# Reading an antibody interface with Pcc1

The target is the transcription factor Pcc1 from a Candidatus Lokiarchaeota archaeon: MSEISNYTIESRVKFNFSTSKLCNLSYNSFSPEMRDLDTKRSKTTMEKRDNSLIFTIQATDITAFRASVNDLIMFGKIIDDCMEIINNP

The starting binder is an antibody Fv, numbered sequentially along each chain: VH: EVQLVESGGGVVQPGGSLRLSCAASGFLFLVFGLSWIRQAPGKGLEWVSGISHDGSTTYYRDSVKGRFTISRDNSRKTLYLQMNSLRAEDTAVYYCARGSPFGRSFGGLAYWGQGTTVTVSS VL: DIVMTQTPLSLPVTPGEPASISCRSNQDLLDSDGDDLLEWYLQKPGQSPRLLIYKADNRFSGVPDRFSGSGAGTDFTLRISRVEAEDVGVYYCMQSLQAPPTFGQGTKVDIK

The site includes two helical stretches of the target, around Leu25 to Leu37 and Asp71 to Ile86, and the loop from Asp38 to Arg41. The heavy chain meets the helices, while the light chain sits near the loop. Every structure and binding outcome here is computed, not measured. Each mutant is made from, and compared with, the best design so far, called the incumbent.

## Mutant 1

What follows from changing heavy-chain glycine 26 to proline and arginine 98 to alanine? The glycine grazes target Leu25, and the arginine forms a salt bridge with target Glu33.

The mutant comes out behind in the prediction, with no reliable pose. Losing the charge pair is a plausible cause, though proline could also strain CDR-H1.

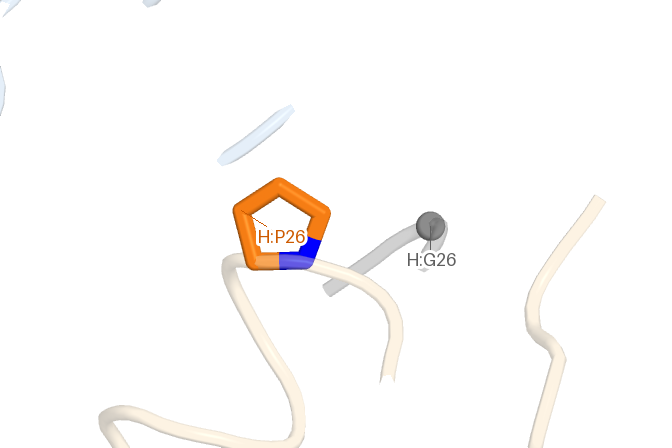
Heavy-chain glycine 26 to proline on the earlier pose, with no target residue near enough to draw; close-ups show old side chains gray, new ones orange and target residues blue. The close-ups each come from a single predicted structure, whose polar contacts are dashed; the discussion ignores those that don't recur across predictions.

## Mutant 2

In CDR-H3, heavy-chain Gly103 and Phe106 make no steady target contact. What if glycine 103 goes to proline and phenylalanine 106 to arginine?

Computed binding goes up sharply, and this becomes the incumbent. In a shifted pose, the proline packs against target Asp71 and Met74, while the arginine hydrogen-bonds to the backbone of target Asp36 and Asp38. Heavy-chain Ser100 gains a hydrogen bond to target Asp36. Proline may stiffen the loop and arginine may suit the acidic surroundings, but their contributions cannot be separated.

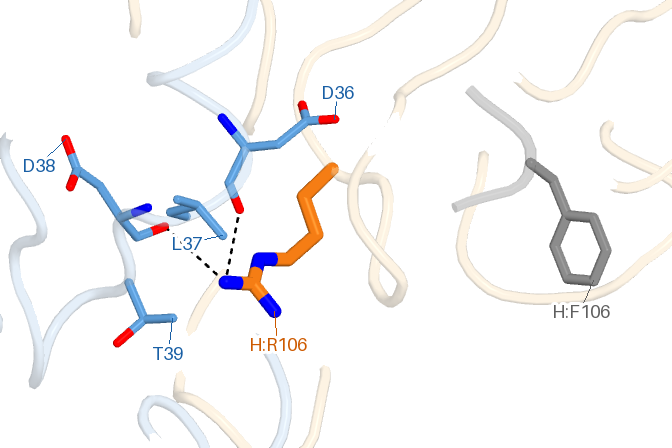
Heavy-chain phenylalanine 106 to arginine beside target Asp36, Leu37, Asp38 and Thr39, with the old binder laid onto the new pose.

## Mutant 3

Light-chain Phe60 rests against target Arg35. What does phenylalanine 60 to leucine do?

Predicted binding is about the same, so the incumbent stays. Leucine keeps the contact, and heavy-chain Tyr111 picks up target Pro32. An aromatic ring seems unnecessary here.

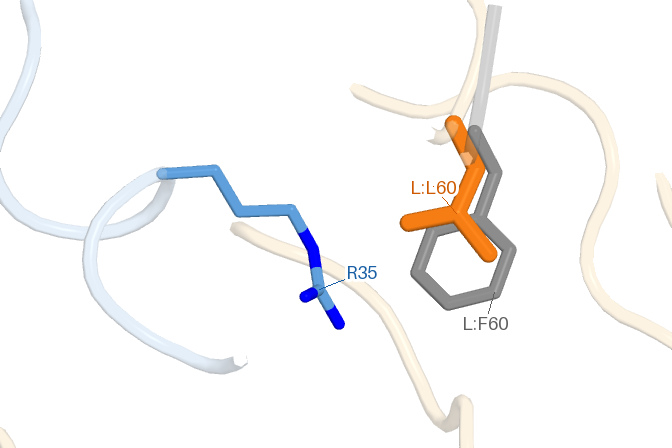
Light-chain phenylalanine 60 to leucine beside target Arg35.

## Mutant 4

How does light-chain aspartate 35 to tyrosine fare? The aspartate lies against target Thr39.

The mutant is predicted to bind much worse. Tyrosine still touches that threonine, but other contacts disappear, including a backbone hydrogen bond from heavy-chain Gly107 to target Arg35. A small acid may suit this loop, which carries target Lys40 and Arg41, better than a bulky ring.

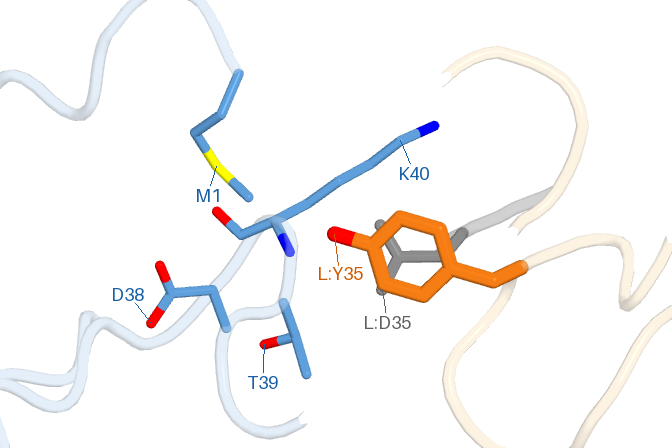
Light-chain aspartate 35 to tyrosine near target Asp38, Thr39 and Lys40.

## Mutant 5

In CDR-H1, heavy-chain Leu28 packs against target Leu25 and Cys82, and its backbone hydrogen-bonds to target Ser29. What happens with leucine 28 to glutamine?

Computed binding goes down. Glutamine hydrogen-bonds to target Ser29 but gives up both nonpolar partners, and the pose moves. The leucine probably anchors the loop in a way a polar amide cannot.

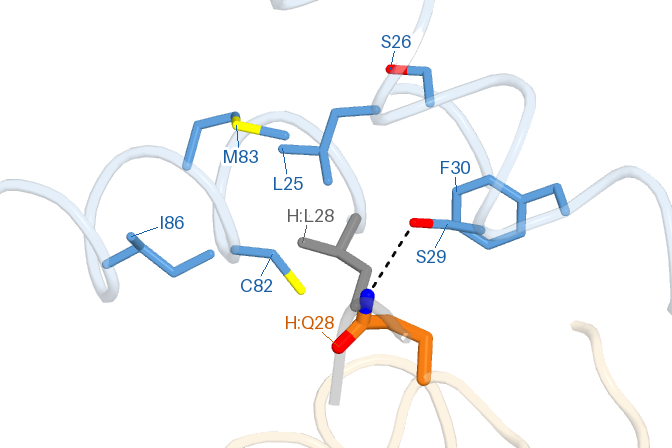
Heavy-chain leucine 28 to glutamine near target Leu25, Ser29 and Cys82.

## Mutant 6

Heavy-chain Phe32 lies against target Ser29 and Glu33, and heavy-chain Ser100 hydrogen-bonds to target Asp36. What comes of phenylalanine 32 to serine with serine 100 to histidine?

The mutant falls far behind in the prediction. The binder shifts, and neither new residue holds a steady contact. Lost ring packing, the lost hydrogen bond or both could be responsible.

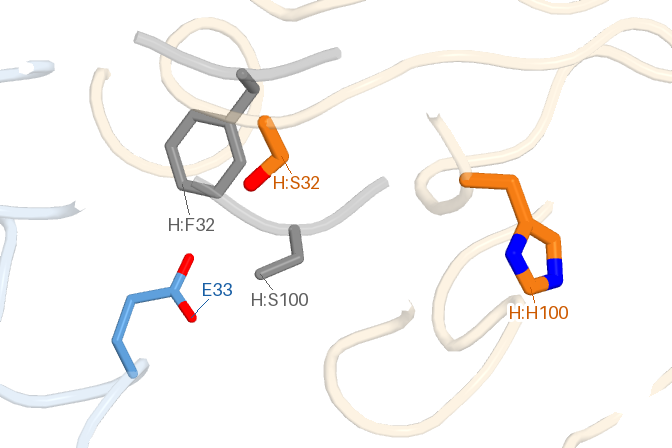
Heavy-chain serine 100 to histidine and phenylalanine 32 to serine, with target Glu33 and the old binder laid onto the new pose.

## Mutant 7

What about heavy-chain glycine 99 to glutamate together with arginine 106 to proline? The glycine only brushes target Glu33, while the arginine bonds to the backbone of target Asp36 and Asp38.

This mutant is predicted to bind worse. Neither replacement engages the target, and CDR-H1 loses packing as the pose changes. Proline cannot donate hydrogen bonds, and glutamate adds negative charge near an acidic surface, so either may hurt.

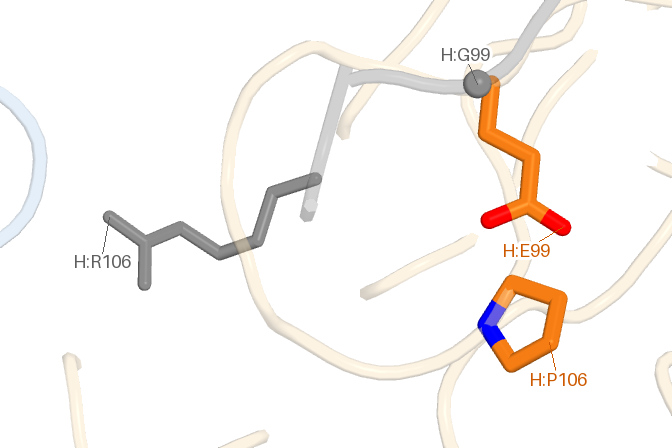
Heavy-chain arginine 106 to proline and glycine 99 to glutamate, with the old binder laid onto the new pose and no target residue near enough to draw.

## Mutant 8

Heavy-chain His53, in CDR-H2, touches target Ile78, and heavy-chain Arg106 bonds to target Asp36 and Asp38. What results from histidine 53 to phenylalanine plus arginine 106 to phenylalanine?

Computed binding drops steeply, and no dependable pose emerges. Restoring the original residue at 106 removes the arginine's side-chain bonding, a likely cost, though the edit at 53 may share the blame.

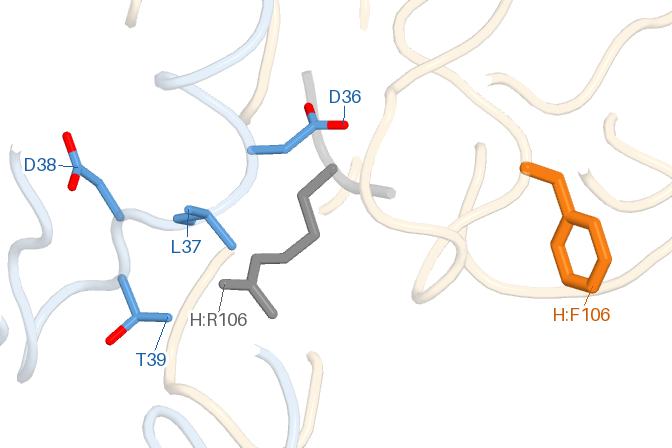
Heavy-chain arginine 106 to phenylalanine on the earlier pose, beside target Asp36, Leu37, Asp38 and Thr39.

## Mutant 9

How do heavy-chain leucine 30 to phenylalanine and phenylalanine 32 to serine fare together? The leucine touches target Cys82, and the existing ring covers target Ser29 and Glu33.

The mutant comes out well behind in the prediction. The new ring still reaches target Cys82, but the serine finds no partner, and heavy-chain Leu28 and Val31 lose that cysteine as the binder moves. Serine 32 also appears in mutant 6, which casts suspicion on it without isolating it.

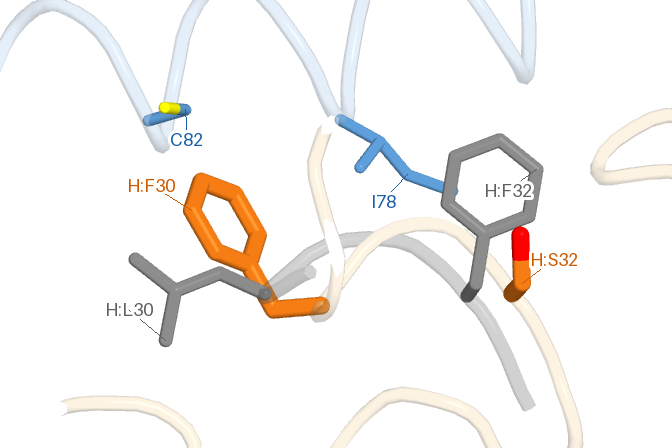
Heavy-chain leucine 30 to phenylalanine and phenylalanine 32 to serine, with target Ile78 and Cys82 and the old binder laid onto the new pose.

## Mutant 10

Heavy-chain Arg98 pairs with target Glu33. What does arginine 98 to tyrosine do on its own?

Predicted binding is much worse, and the complex has no trustworthy pose. This edit isolates the position and, in keeping with mutant 1, suggests that the salt bridge helps seat the antibody.

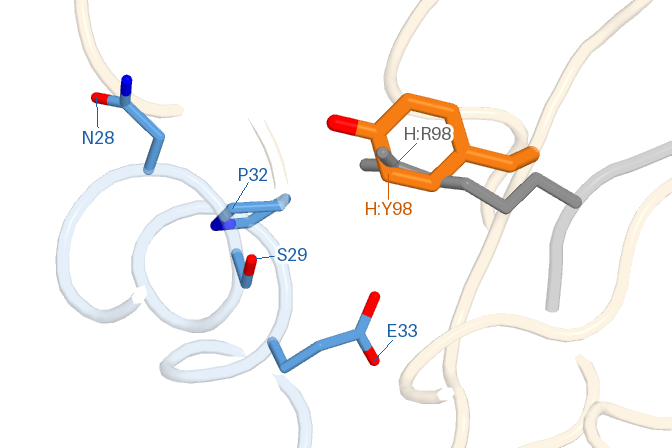
Heavy-chain arginine 98 to tyrosine near target Ser29, Pro32 and Glu33.

## Mutant 11

Heavy-chain Ser105 makes only glancing contact with target Asp36. What is the effect of serine 105 to glutamate?

Computed binding goes up, and the edit is carried forward. Glutamate itself hardly touches the target, but heavy-chain Arg106 gains a salt bridge to target Asp71, and light-chain Lys55 bonds to the backbone of target Asp36. The benefit may be indirect, through the positioning of nearby side chains.

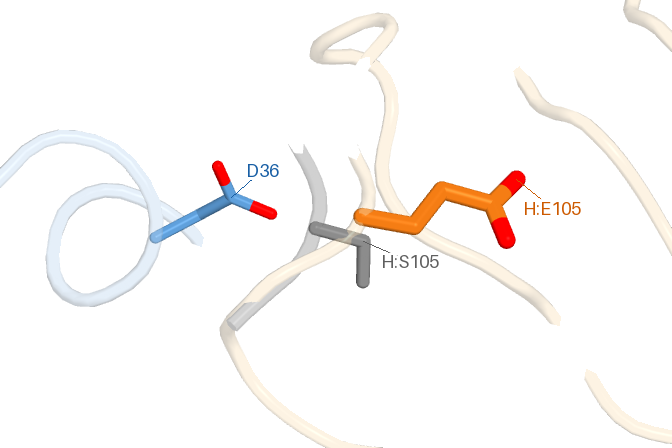
Heavy-chain serine 105 to glutamate beside target Asp36.

## Mutant 12

Heavy-chain Arg106 now forms salt bridges with target Asp36 and Asp71, while heavy-chain Tyr111 skims target Pro32 and Glu33. What follows from arginine 106 to glycine and tyrosine 111 to phenylalanine?

The mutant lands far behind in the prediction, without a reliable pose. Removing the charged side chain seems likelier to matter than removing a peripheral hydroxyl, although the edits are not tested apart.

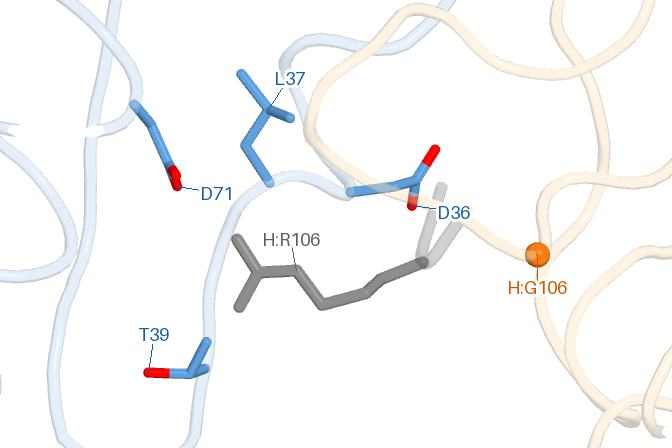
Heavy-chain arginine 106 to glycine near target Asp36, Leu37, Thr39 and Asp71.

## Mutant 13

What happens with heavy-chain glycine 26 to tyrosine and glycine 33 to serine? The first glycine grazes target Leu25, and the second has no steady contact.

The mutant is predicted to bind better and becomes the incumbent. Neither new residue steadily touches the target, though heavy-chain Arg98 adds packing against target Glu33. The contacts do little to explain the gain; a less flexible CDR-H1 is one possibility.

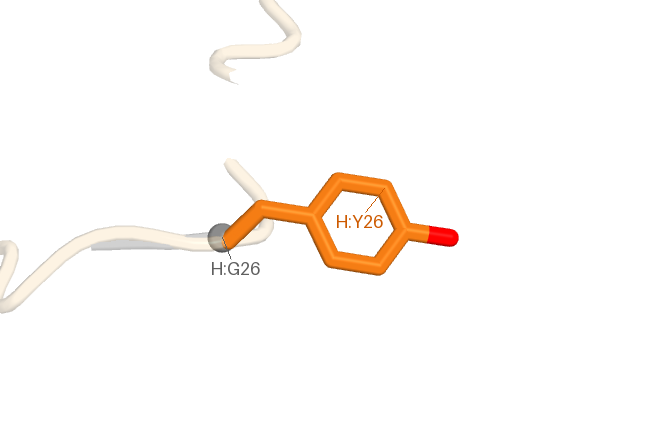
Heavy-chain glycine 26 to tyrosine, with no target residue near enough to draw.

## Mutant 14

Heavy-chain Val31 nestles among target Phe30, Ile78 and Cys82, and heavy-chain Glu105 just reaches target Asp36. How do valine 31 to glutamine and glutamate 105 to tyrosine fare?

Computed binding goes down a long way. In a displaced pose, glutamine touches target Phe75 and Ile78, and tyrosine has no steady partner. A polar amide probably suits this greasy patch poorly, but the helpful glutamate is lost too.

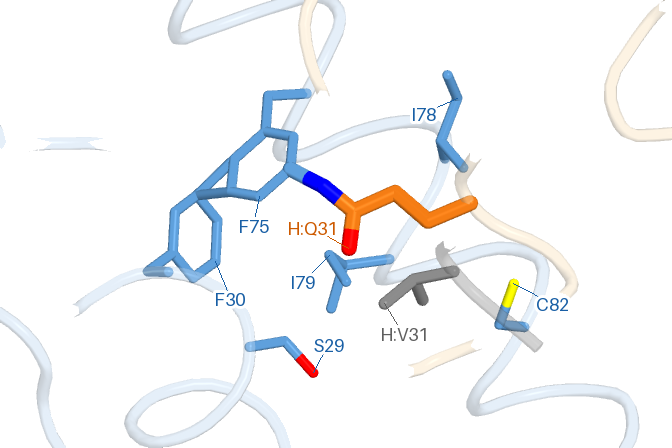
Heavy-chain valine 31 to glutamine near target Phe30, Phe75, Ile78 and Cys82.

## Mutant 15

What comes of heavy-chain phenylalanine 102 to valine with light-chain tyrosine 54 to glutamine? The phenylalanine packs against target Glu33, Met34, Asp36, Leu37 and Phe75, and the tyrosine, a framework residue, against target Arg35.

The mutant is predicted to bind far worse. The binder shifts, leaving valine on target Ile78 and glutamine just grazing target Asp36. Valine is probably too small to fill the ring's place, though losing the tyrosine may also matter.

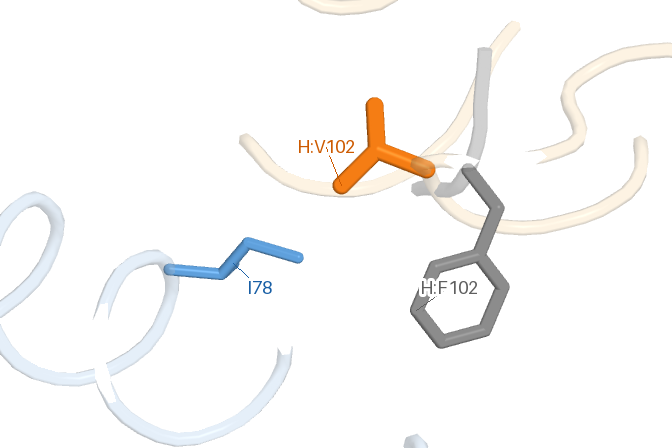
Heavy-chain phenylalanine 102 to valine near target Ile78, with the old binder laid onto the new pose.

## What Pcc1 wants from a binder

The best design is mutant 13, which has a confidently modelled interface and is predicted to bind far better than the start. It carries heavy-chain Tyr26, Ser33, Pro103, Glu105 and Arg106: VH: EVQLVESGGGVVQPGGSLRLSCAASYFLFLVFSLSWIRQAPGKGLEWVSGISHDGSTTYYRDSVKGRFTISRDNSRKTLYLQMNSLRAEDTAVYYCARGSPFPRERGGLAYWGQGTTVTVSS VL: DIVMTQTPLSLPVTPGEPASISCRSNQDLLDSDGDDLLEWYLQKPGQSPRLLIYKADNRFSGVPDRFSGSGAGTDFTLRISRVEAEDVGVYYCMQSLQAPPTFGQGTKVDIK

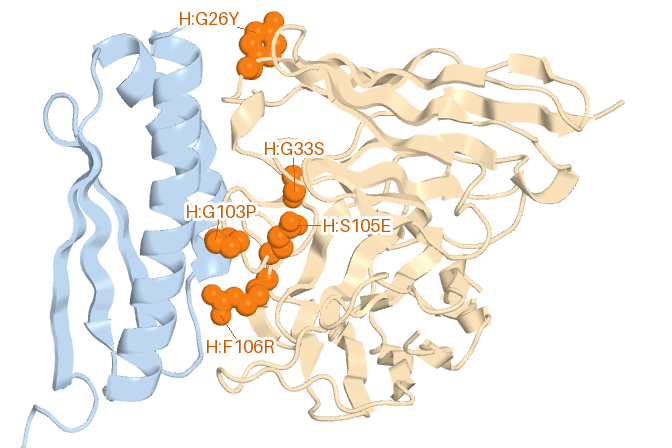
The final complex, with the target pale blue, the binder pale orange and side chains that differ from the start as orange spheres.

The predictions favor positive charge facing the target's acids: heavy-chain Arg98 at target Glu33, Arg106 at target Asp36 and Asp71, and Arg104 also at target Asp71. Heavy-chain Ser100 adds a hydrogen bond to target Asp36, and Glu105 appears to help indirectly.

They also favor nonpolar side chains at heavy-chain 28, 30 and 31, over target Leu25, Phe30, Ile78 and Cys82. Aromatic rings at heavy-chain 32 and 102, with proline at 103, extend the packing, though the evidence for these comes from paired edits. On the light chain, the small, acidic Asp35 suits the target's loop, while position 60 accepts phenylalanine or leucine.

The edits to avoid, by these predictions, are those that remove heavy-chain Arg98 or Arg106, make the nonpolar CDR-H1 contacts polar, shrink the central aromatic residues, or put a bulky ring at light-chain 35.